# Side-chain substitutions at the interface of a nanobody and a DUF4375 protein

The nanobody covered a largely helical surface of its target, a DUF4375 domain-containing protein from Paenibacillus, where a patch of aromatic side chains was bordered by charged and polar residues. All structures and effects on binding described here were computed predictions, presumably reasonable guesses but not measurements.

Target sequence: MLTKIKEEELMYDNIAWICIMPFILKIQGKSMETKFDLYWKLNDGQRGLYMFYSYHNHTKSIFEFFWFAFYFMSEVRSWIGLKNGMSFFNEPEIINIYEELETLIESKYKSVDGTWLKASPSDIEKDKELFVSVNKLYIRYNTQVPHTIKEMNSYIRNHKEEFIEFE

Starting nanobody sequence: QVQLVESGGGLVQAGDSLRLSCAASGRTFDLLVMGWFRQAPGKERERVASILVNGGRTDYADSVKGRFTISRDNAKRTLYLQMNTLKPEDTAVYYCAAIDDDWRTYWGQGTQVTVSS

Predicted complex (target, then binder):
Amino acid sequence: MLTKIKEEELMYDNIAWICIMPFILKIQGKSMETKFDLYWKLNDGQRGLYMFYSYHNHTKSIFEFFWFAFYFMSEVRSWIGLKNGMSFFNEPEIINIYEELETLIESKYKSVDGTWLKASPSDIEKDKELFVSVNKLYIRYNTQVPHTIKEMNSYIRNHKEEFIEFE
Amino acid sequence: QVQLVESGGGLVQAGDSLRLSCAASGRTFDLLVMGWFRQAPGKERERVASILVNGGRTDYADSVKGRFTISRDNAKRTLYLQMNTLKPEDTAVYYCAAIDDDWRTYWGQGTQVTVSS
């Protein structure tokens, strides 16, 4: 499955999003079975884009950055998919951020027996140490993401047949 | 890593039943979901049925609801598709598929099912 684009869109700064957006929007709000159906049909590069944007689109605030990381770790169990996706694109710096965020959230919300405590977005308002730690990672994340997107854009432009079909 | 091998395909008449099997080996205890897909000549591969490993919830394509049943035998590491009341439009190559807990995807090589009228 490839995304149909206009030739001029290839050089847009958001080409990575354009390539995966039709698939993400199609399954938004749908069952896990529908999401798995899509994921099975994607190639490895598309799966990397899918994982990256599925999380990134929920990072517009520090509260979302924190809570959706917890949600992806505990409920969806897809956090490892983010790391594997960025490994495909050879993006170690964002993987390091994901791992540090994972370690932080596990230390606060995962019991020694592997069960998850409940978290809410407001937890970082009530816990100053947690807020400081998450905020450091959020700043690093926002600094790093533009570089990671540029690298994914470059990969797409060099492997067009894996992502796009021109209209 | 997971390896998937399908069996049980063949040529049958409309109205007949078949049971497909998929032997899974490797890290099968680390799966999130398994499923059956099919691809008819000149058509895109489509999901037929899926089963969540944890909790066992199943889902079916509308075209097979009430006729097909997906099941899993954890002890034998085997996924099944019971196909009843087969129709010529069920003719396809059937693929076993899985997603593991690392979100890696696996496909079997496929088994042909041909339903003559």

Residues were numbered sequentially along each chain, without an antibody numbering scheme. Each design was made from, and compared with, the best design so far, called the template.

## CDR3 and the aromatic patch

In the starting model, the binder's third complementarity-determining region (CDR3) lay across target Phe36, Tyr39 and Trp40. The substitution Thr105Glu in this loop caused a large decrease in predicted affinity. The threonine had rested against target Tyr39, Trp40 and Arg47 and formed a hydrogen bond with the arginine. Glutamate might have paired with that arginine, but the design could not be placed reliably on the target. One possible reason was the cost of stripping water from a carboxylate beside aromatic rings.

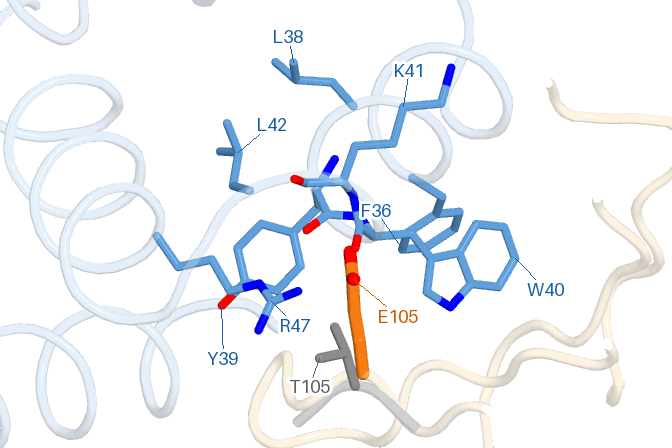
Thr105Glu laid onto the template's pose near target Tyr39, Trp40 and Arg47, with the old side chain in gray, the new one in orange and target residues in blue. Here and below, any dashes link polar atoms that lie close in one sampled model; only those that persist from model to model count as bonds in the text.

A design combining Leu52Phe, Ala98Val, Asp102Leu and Thr105Tyr ranked far lower than the template. Binder Leu52 had touched target Phe36, Ala98 and Asp102 had made backbone hydrogen bonds to target Trp40 and Asn84, respectively, and Thr105 had bordered the aromatic patch. No dependable binding mode emerged. Added bulk may have crowded the interface, although no single substitution could be blamed.

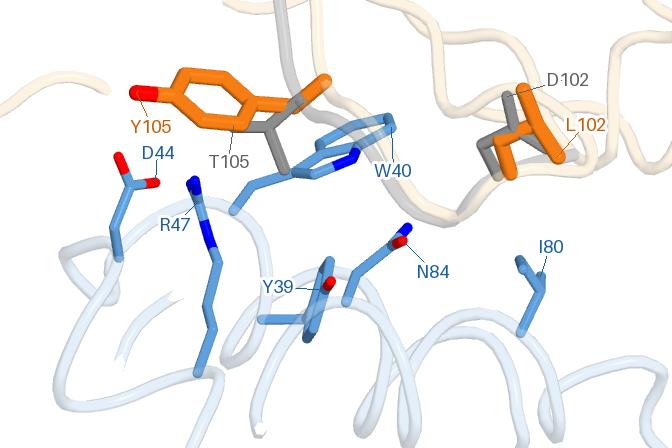
Thr105Tyr and Asp102Leu with target Tyr39, Trp40, Arg47, Ile80 and Asn84.

Together, Leu32Ser, Ser50Trp, Ala98Tyr and Ile99Phe had a strongly negative predicted effect. In the template, binder Leu32 leaned on target Phe36 and binder Ile99 fitted against Phe36, Tyr39 and Trp40, while binder Ser50 only grazed target Glu33. The design removed a hydrophobic side chain and introduced large rings where space may have been limited, but its position was too uncertain to reveal new contacts.

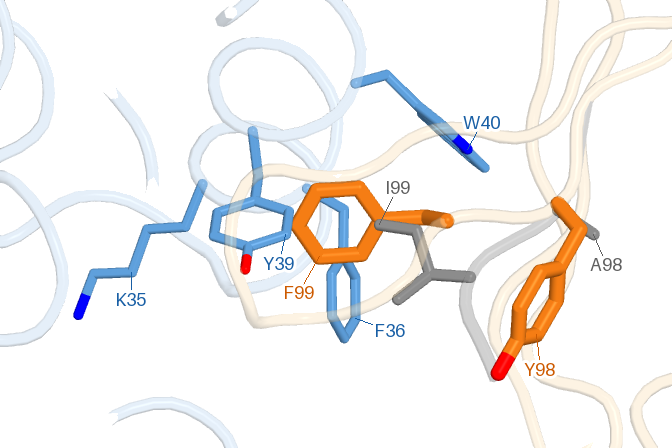
Ile99Phe and Ala98Tyr superimposed on the template's pose beside target Phe36, Tyr39 and Trp40.

## The surroundings of target Trp40 and Asn84

With Ser50Arg and Tyr106Glu, the nanobody ranked far worse. The new arginine reached target Glu33 and Trp40 and formed a salt bridge with Asp37, as did binder Arg47. Meanwhile, position 106 lost its faint contact with target Trp40, binder Phe37 left target Lys41, and binder Asp59 left target Glu33. The new ion pairs apparently did not compensate for these losses or for placing a charge against the tryptophan ring.

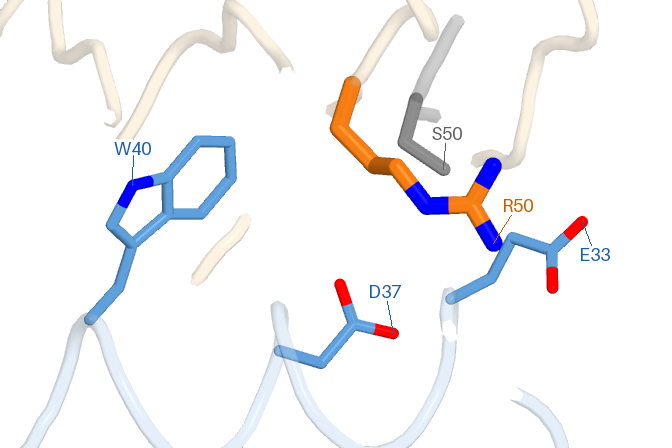
Ser50Arg with target Glu33, Asp37 and Trp40.

The single substitution Asp102Trp decreased predicted affinity. The backbone hydrogen bond to target Asn84 survived, and the indole ring added packing against target Ile80. Binder Asp101 also gained a salt bridge with target Arg77, and binder Trp103 a hydrogen bond to the backbone of target Val76. These apparent gains did not explain the outcome.

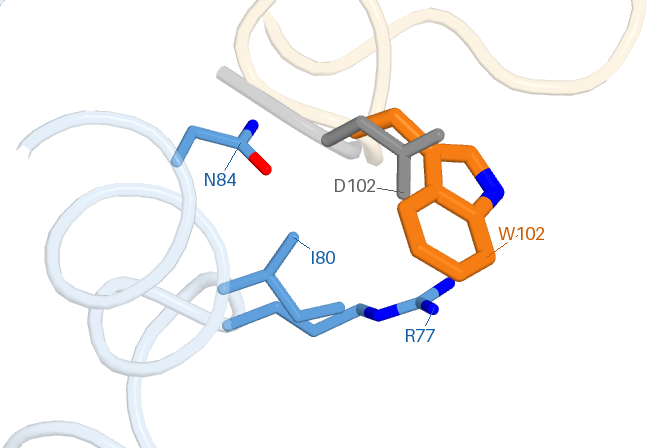
Asp102Trp with target Arg77, Ile80 and Asn84.

Met34Lys, in CDR1, was expected to hurt binding. Both side chains made only marginal contact with target Trp40, and binder Leu52 gained a contact with target Glu33, so the interface offered little explanation. This position usually points into the core of an antibody domain, where a lysine could have disturbed the support for the loop.

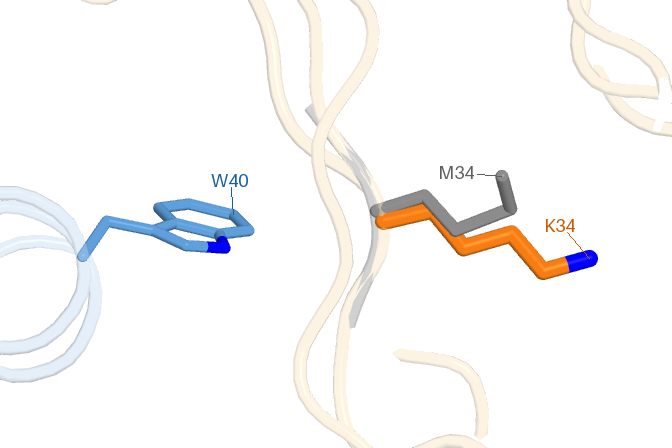
Met34Lys near target Trp40.

Pairing Gly35Asn with Ile99Met produced a design that ranked far lower. Binder Gly35 had sat at the fringe of target Trp40, and binder Ile99 had spanned the aromatic patch. The complex was no longer predicted with confidence. A side chain in place of glycine may have taken space needed by the tryptophan, but the two substitutions were not separated.

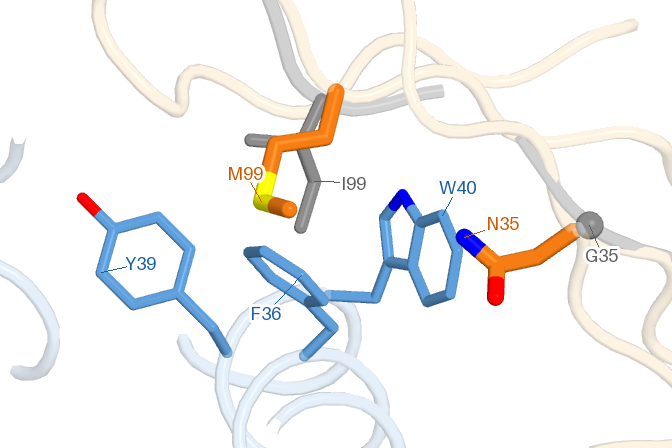
Ile99Met and Gly35Asn overlaid on the template's pose with target Phe36, Tyr39 and Trp40.

Predicted affinity decreased greatly with Ala98Asp and Ile99Val. The original residues had supplied a backbone hydrogen bond to target Trp40 and packing across the patch, and their replacements yielded no trustworthy pose. Valine is one carbon shorter than isoleucine and may have left a gap, while aspartate may have been poorly accommodated at the base of CDR3.

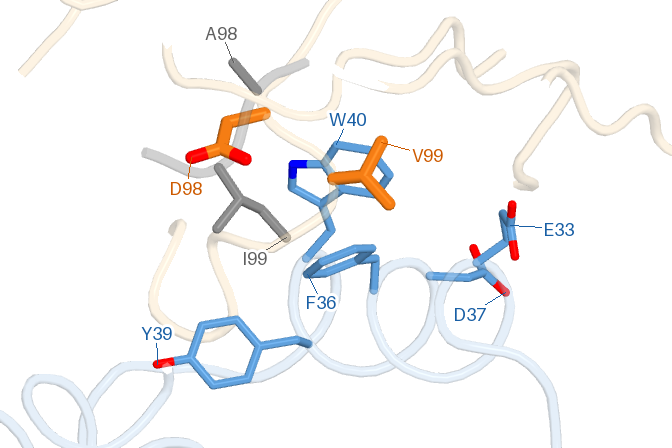
Ile99Val and Ala98Asp laid onto the template's pose near target Phe36, Asp37, Tyr39 and Trp40.

The combination of Leu52His, Asp59Asn, Ile99Val and Asp102Thr ranked far worse. It altered residues that had contacted target Glu33, Asn84 and the aromatic patch, and it left the nanobody's placement unresolved. Ile99Val was shared with the preceding design, which cast suspicion on the shorter side chain without isolating its effect. The starting nanobody remained the template.

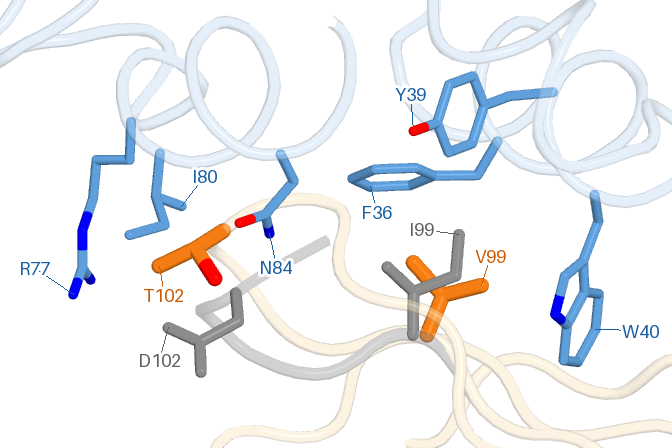
Ile99Val and Asp102Thr with target Phe36, Tyr39, Trp40, Arg77 and Asn84.

A design carrying Val33Ile, Asp102Glu, Arg104Gln and Thr105Leu ranked far higher and became the template. Binder Ile33 kept the valine's contacts with target Phe36 and Trp40. Binder Glu102 exchanged the backbone hydrogen bond to target Asn84 for a salt bridge with Arg77. Binder Gln104 hydrogen-bonded to that asparagine, which the arginine had scarcely reached, and lay against target Ile80. Binder Leu105 retained the threonine's packing partners without its hydrogen bond, consistent with a site suited to a moderately sized, uncharged residue.

The nanobody also shifted on the surface. Its Ser50 settled against target Trp40, its Leu52 moved from target Phe36 to Glu33, and its Arg47 left target Asp37 for the vicinity of the similarly charged Lys41. The predicted gain therefore belonged to the four substitutions and the new pose together.

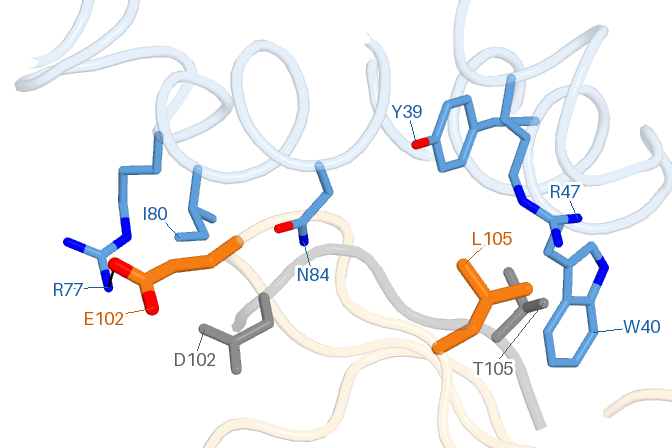
Thr105Leu and Asp102Glu with target Tyr39, Trp40, Arg47, Arg77 and Asn84.

## The helix bearing target Glu33, Phe36 and Asp37

Leu52Phe alone increased predicted affinity and was carried forward. Whereas the leucine had contacted target Glu33, the phenylalanine extended over both Glu33 and Asp37. Acidic residues have nonpolar carbons behind their carboxylates, and a broad ring probably covered these more fully. The same substitution had appeared in a far lower-ranking combination on the starting template, showing that a group's outcome need not apply to each member.

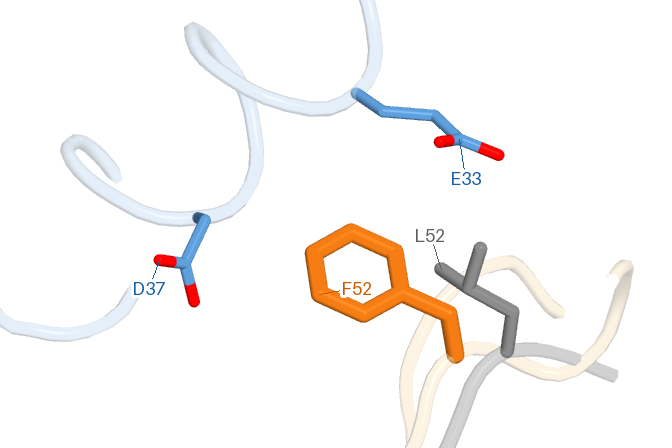
Leu52Phe with target Glu33 and Asp37.

The predicted effect of Phe52Tyr, Asp59Pro, Ala98Ser and Asp101Glu was strongly negative. Binder Tyr52 gained a hydrogen bond to the backbone of target Glu33 but no longer covered Asp37. Binder Ile33 also lost that aspartate, although binder Arg47 formed a salt bridge with it, and binder Trp103 lost target Lys35. Binder Glu101 preserved the template's salt bridge to target Arg77, while Pro59 and Ser98 hardly met the target. Reduced packing, or strain from proline in a beta strand, could have contributed.

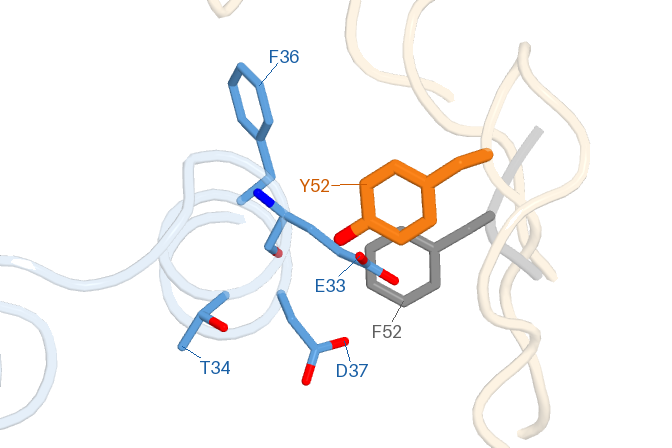
Phe52Tyr with target Glu33, Thr34, Phe36 and Asp37.

Leu32Val with Ile99Leu ranked better, and both substitutions entered the template. Binder Val32 still touched target Phe36, and binder Leu99 still spanned Phe36, Tyr39 and Trp40. Nearby, binder Ala97 came against target Trp40 and binder Asp59 formed a salt bridge with target Lys41, while binder Ile33 and Leu105 lost target Asp37 and Tyr39, respectively. The pair seemed to adjust the fit while preserving its aliphatic character.

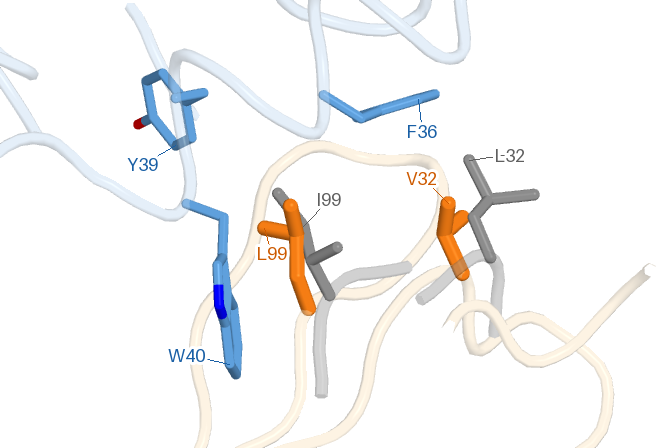
Ile99Leu and Leu32Val with target Phe36, Tyr39 and Trp40.

Phe52Arg brought a large decrease in predicted affinity. The arginine formed a salt bridge with target Glu33 but gave up the ring's contact with Asp37. An exposed ion pair competes with water and may have been worth less than the lost packing. As with leucine and tyrosine, reaching Glu33 without covering Asp37 accompanied a lower rank than phenylalanine achieved.

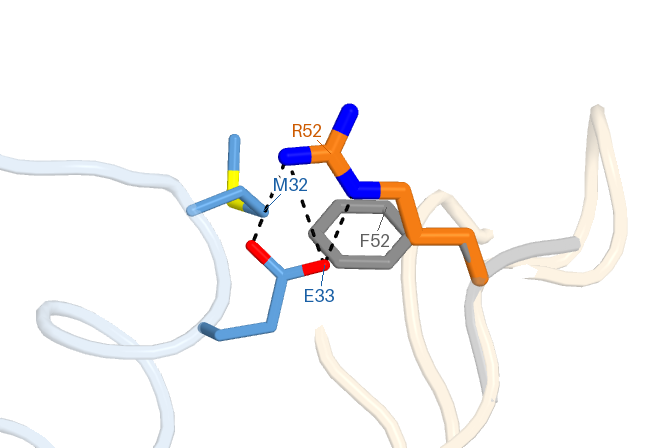
Phe52Arg near target Met32 and Glu33, with the template laid onto the new pose.

## The CDR3 tip and target Arg77

Ser50Asn and Glu102Ile together left predicted affinity about unchanged, and the template was retained. Binder Asn50 stayed against target Trp40 and added a hydrogen bond to it. Binder Ile102 lay along target Arg77 without the glutamate's salt bridge. Either both changes mattered little, or a gain offset a loss.

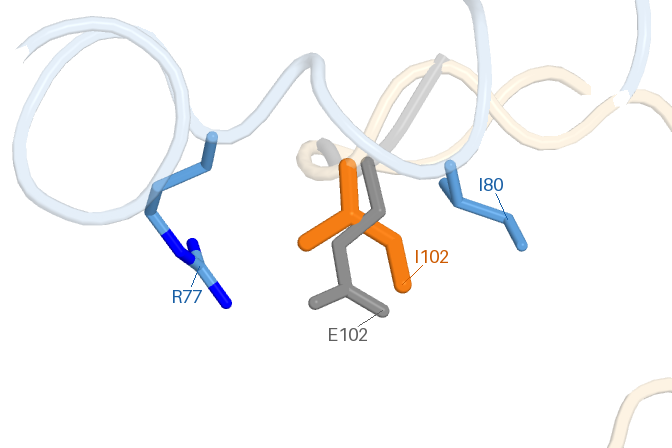
Glu102Ile with target Arg77 and Ile80.

The design containing Leu99Met and Trp103Lys ranked lower. Methionine kept the leucine's aromatic partners. Binder Trp103, however, had nestled among target Met32, Lys35, Phe36, Tyr39, Met51, Val76 and Ser78, with a hydrogen bond to the Val76 backbone, and lysine retained only Phe36, Tyr39 and Ser78. Binder Gln104 also lost target Ile80. Poorer filling of this largely hydrophobic pocket was the likelier cause, although a contribution from methionine could not be excluded.

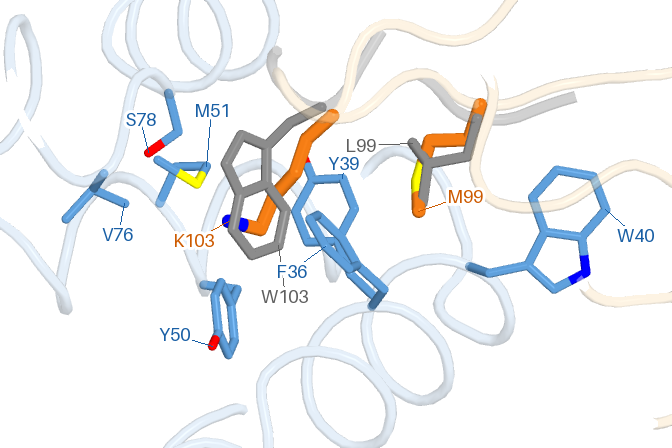
Trp103Lys and Leu99Met with target Phe36, Tyr39, Trp40, Met51, Val76 and Ser78.

Val53Ile, Asn54Lys, Asp101Ser and Glu102Gln had a roughly neutral predicted effect and were not kept. Binder positions 53 and 54 had little or no target contact before or after. Both CDR3 salt bridges to target Arg77 disappeared, but binder Ser101 hydrogen-bonded to the arginine, Gln102 rested against it, and Asp30 supplied a new salt bridge, which may have compensated.

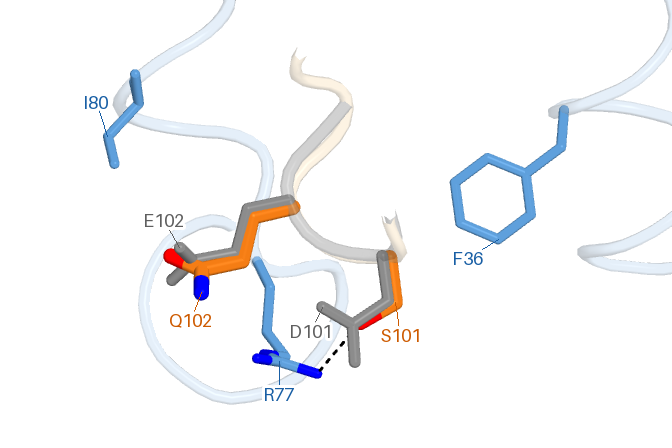
Asp101Ser and Glu102Gln with target Phe36, Arg77 and Ile80.

With Asn54Asp and Asp101Asn, the design ranked about level with the template, which stayed in place. Binder position 54 still only brushed target Glu33. Binder Asn101 replaced the salt bridge to target Arg77 with glancing contacts, suggesting that this ion pair was dispensable.

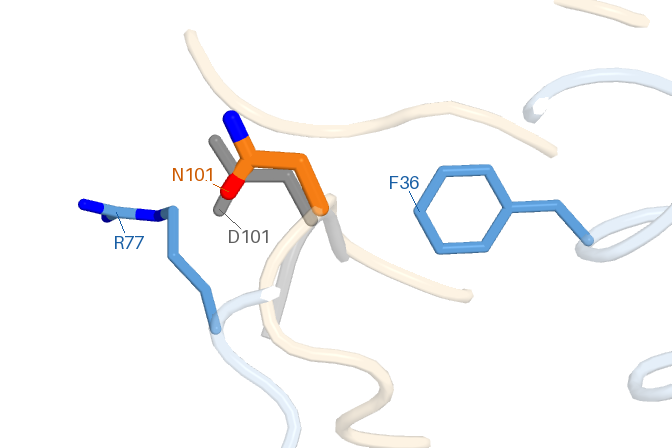
Asp101Asn with target Phe36 and Arg77.

## The interface as a whole

The best design overall carried Leu32Val, Val33Ile, Leu52Phe, Ile99Leu, Asp102Glu, Arg104Gln and Thr105Leu. It ranked far higher than the starting nanobody, and its interface was predicted with confidence.

Final nanobody sequence: QVQLVESGGGLVQAGDSLRLSCAASGRTFDLVIMGWFRQAPGKERERVASIFVNGGRTDYADSVKGRFTISRDNAKRTLYLQMNTLKPEDTAVYYCAALDDEWQLYWGQGTQVTVSS

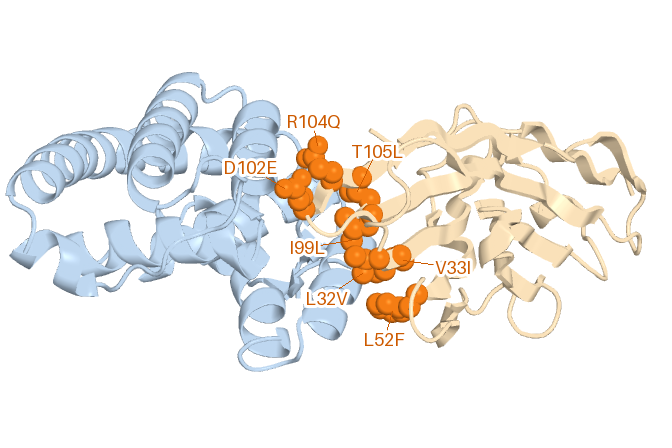
The final complex, with the target in pale blue, the binder in pale orange and the side chains that differ from the start as orange spheres.

The predictions favored a binder that covered target Phe36, Tyr39 and Trp40 with closely fitting aliphatic side chains, namely Val32, Ile33, Leu99 and Leu105, supported by binder Phe37, Ser50 and Ala97. They also favored tryptophan at binder position 103 to fill the adjoining pocket and phenylalanine at position 52 to span target Glu33 and Asp37. At the rim, binder Gln104 met target Ile80 and Asn84, and binder Arg57 and Asp59 paired with target Glu33 and Lys41. Acidic residues at binder positions 101 and 102 complemented target Arg77, although several uncharged replacements were tolerated in combination.

The clearest choices to avoid, each predicted to hurt on its own, were glutamate at binder position 105, arginine at 52, lysine at 34 and tryptophan at 102. Combined substitutions argued more tentatively against large residues at 50, replacing Gly35 or Ala98, shortening residue 99, and removing Trp103. On this surface, the predictions generally rewarded well-fitted packing more reliably than additional salt bridges.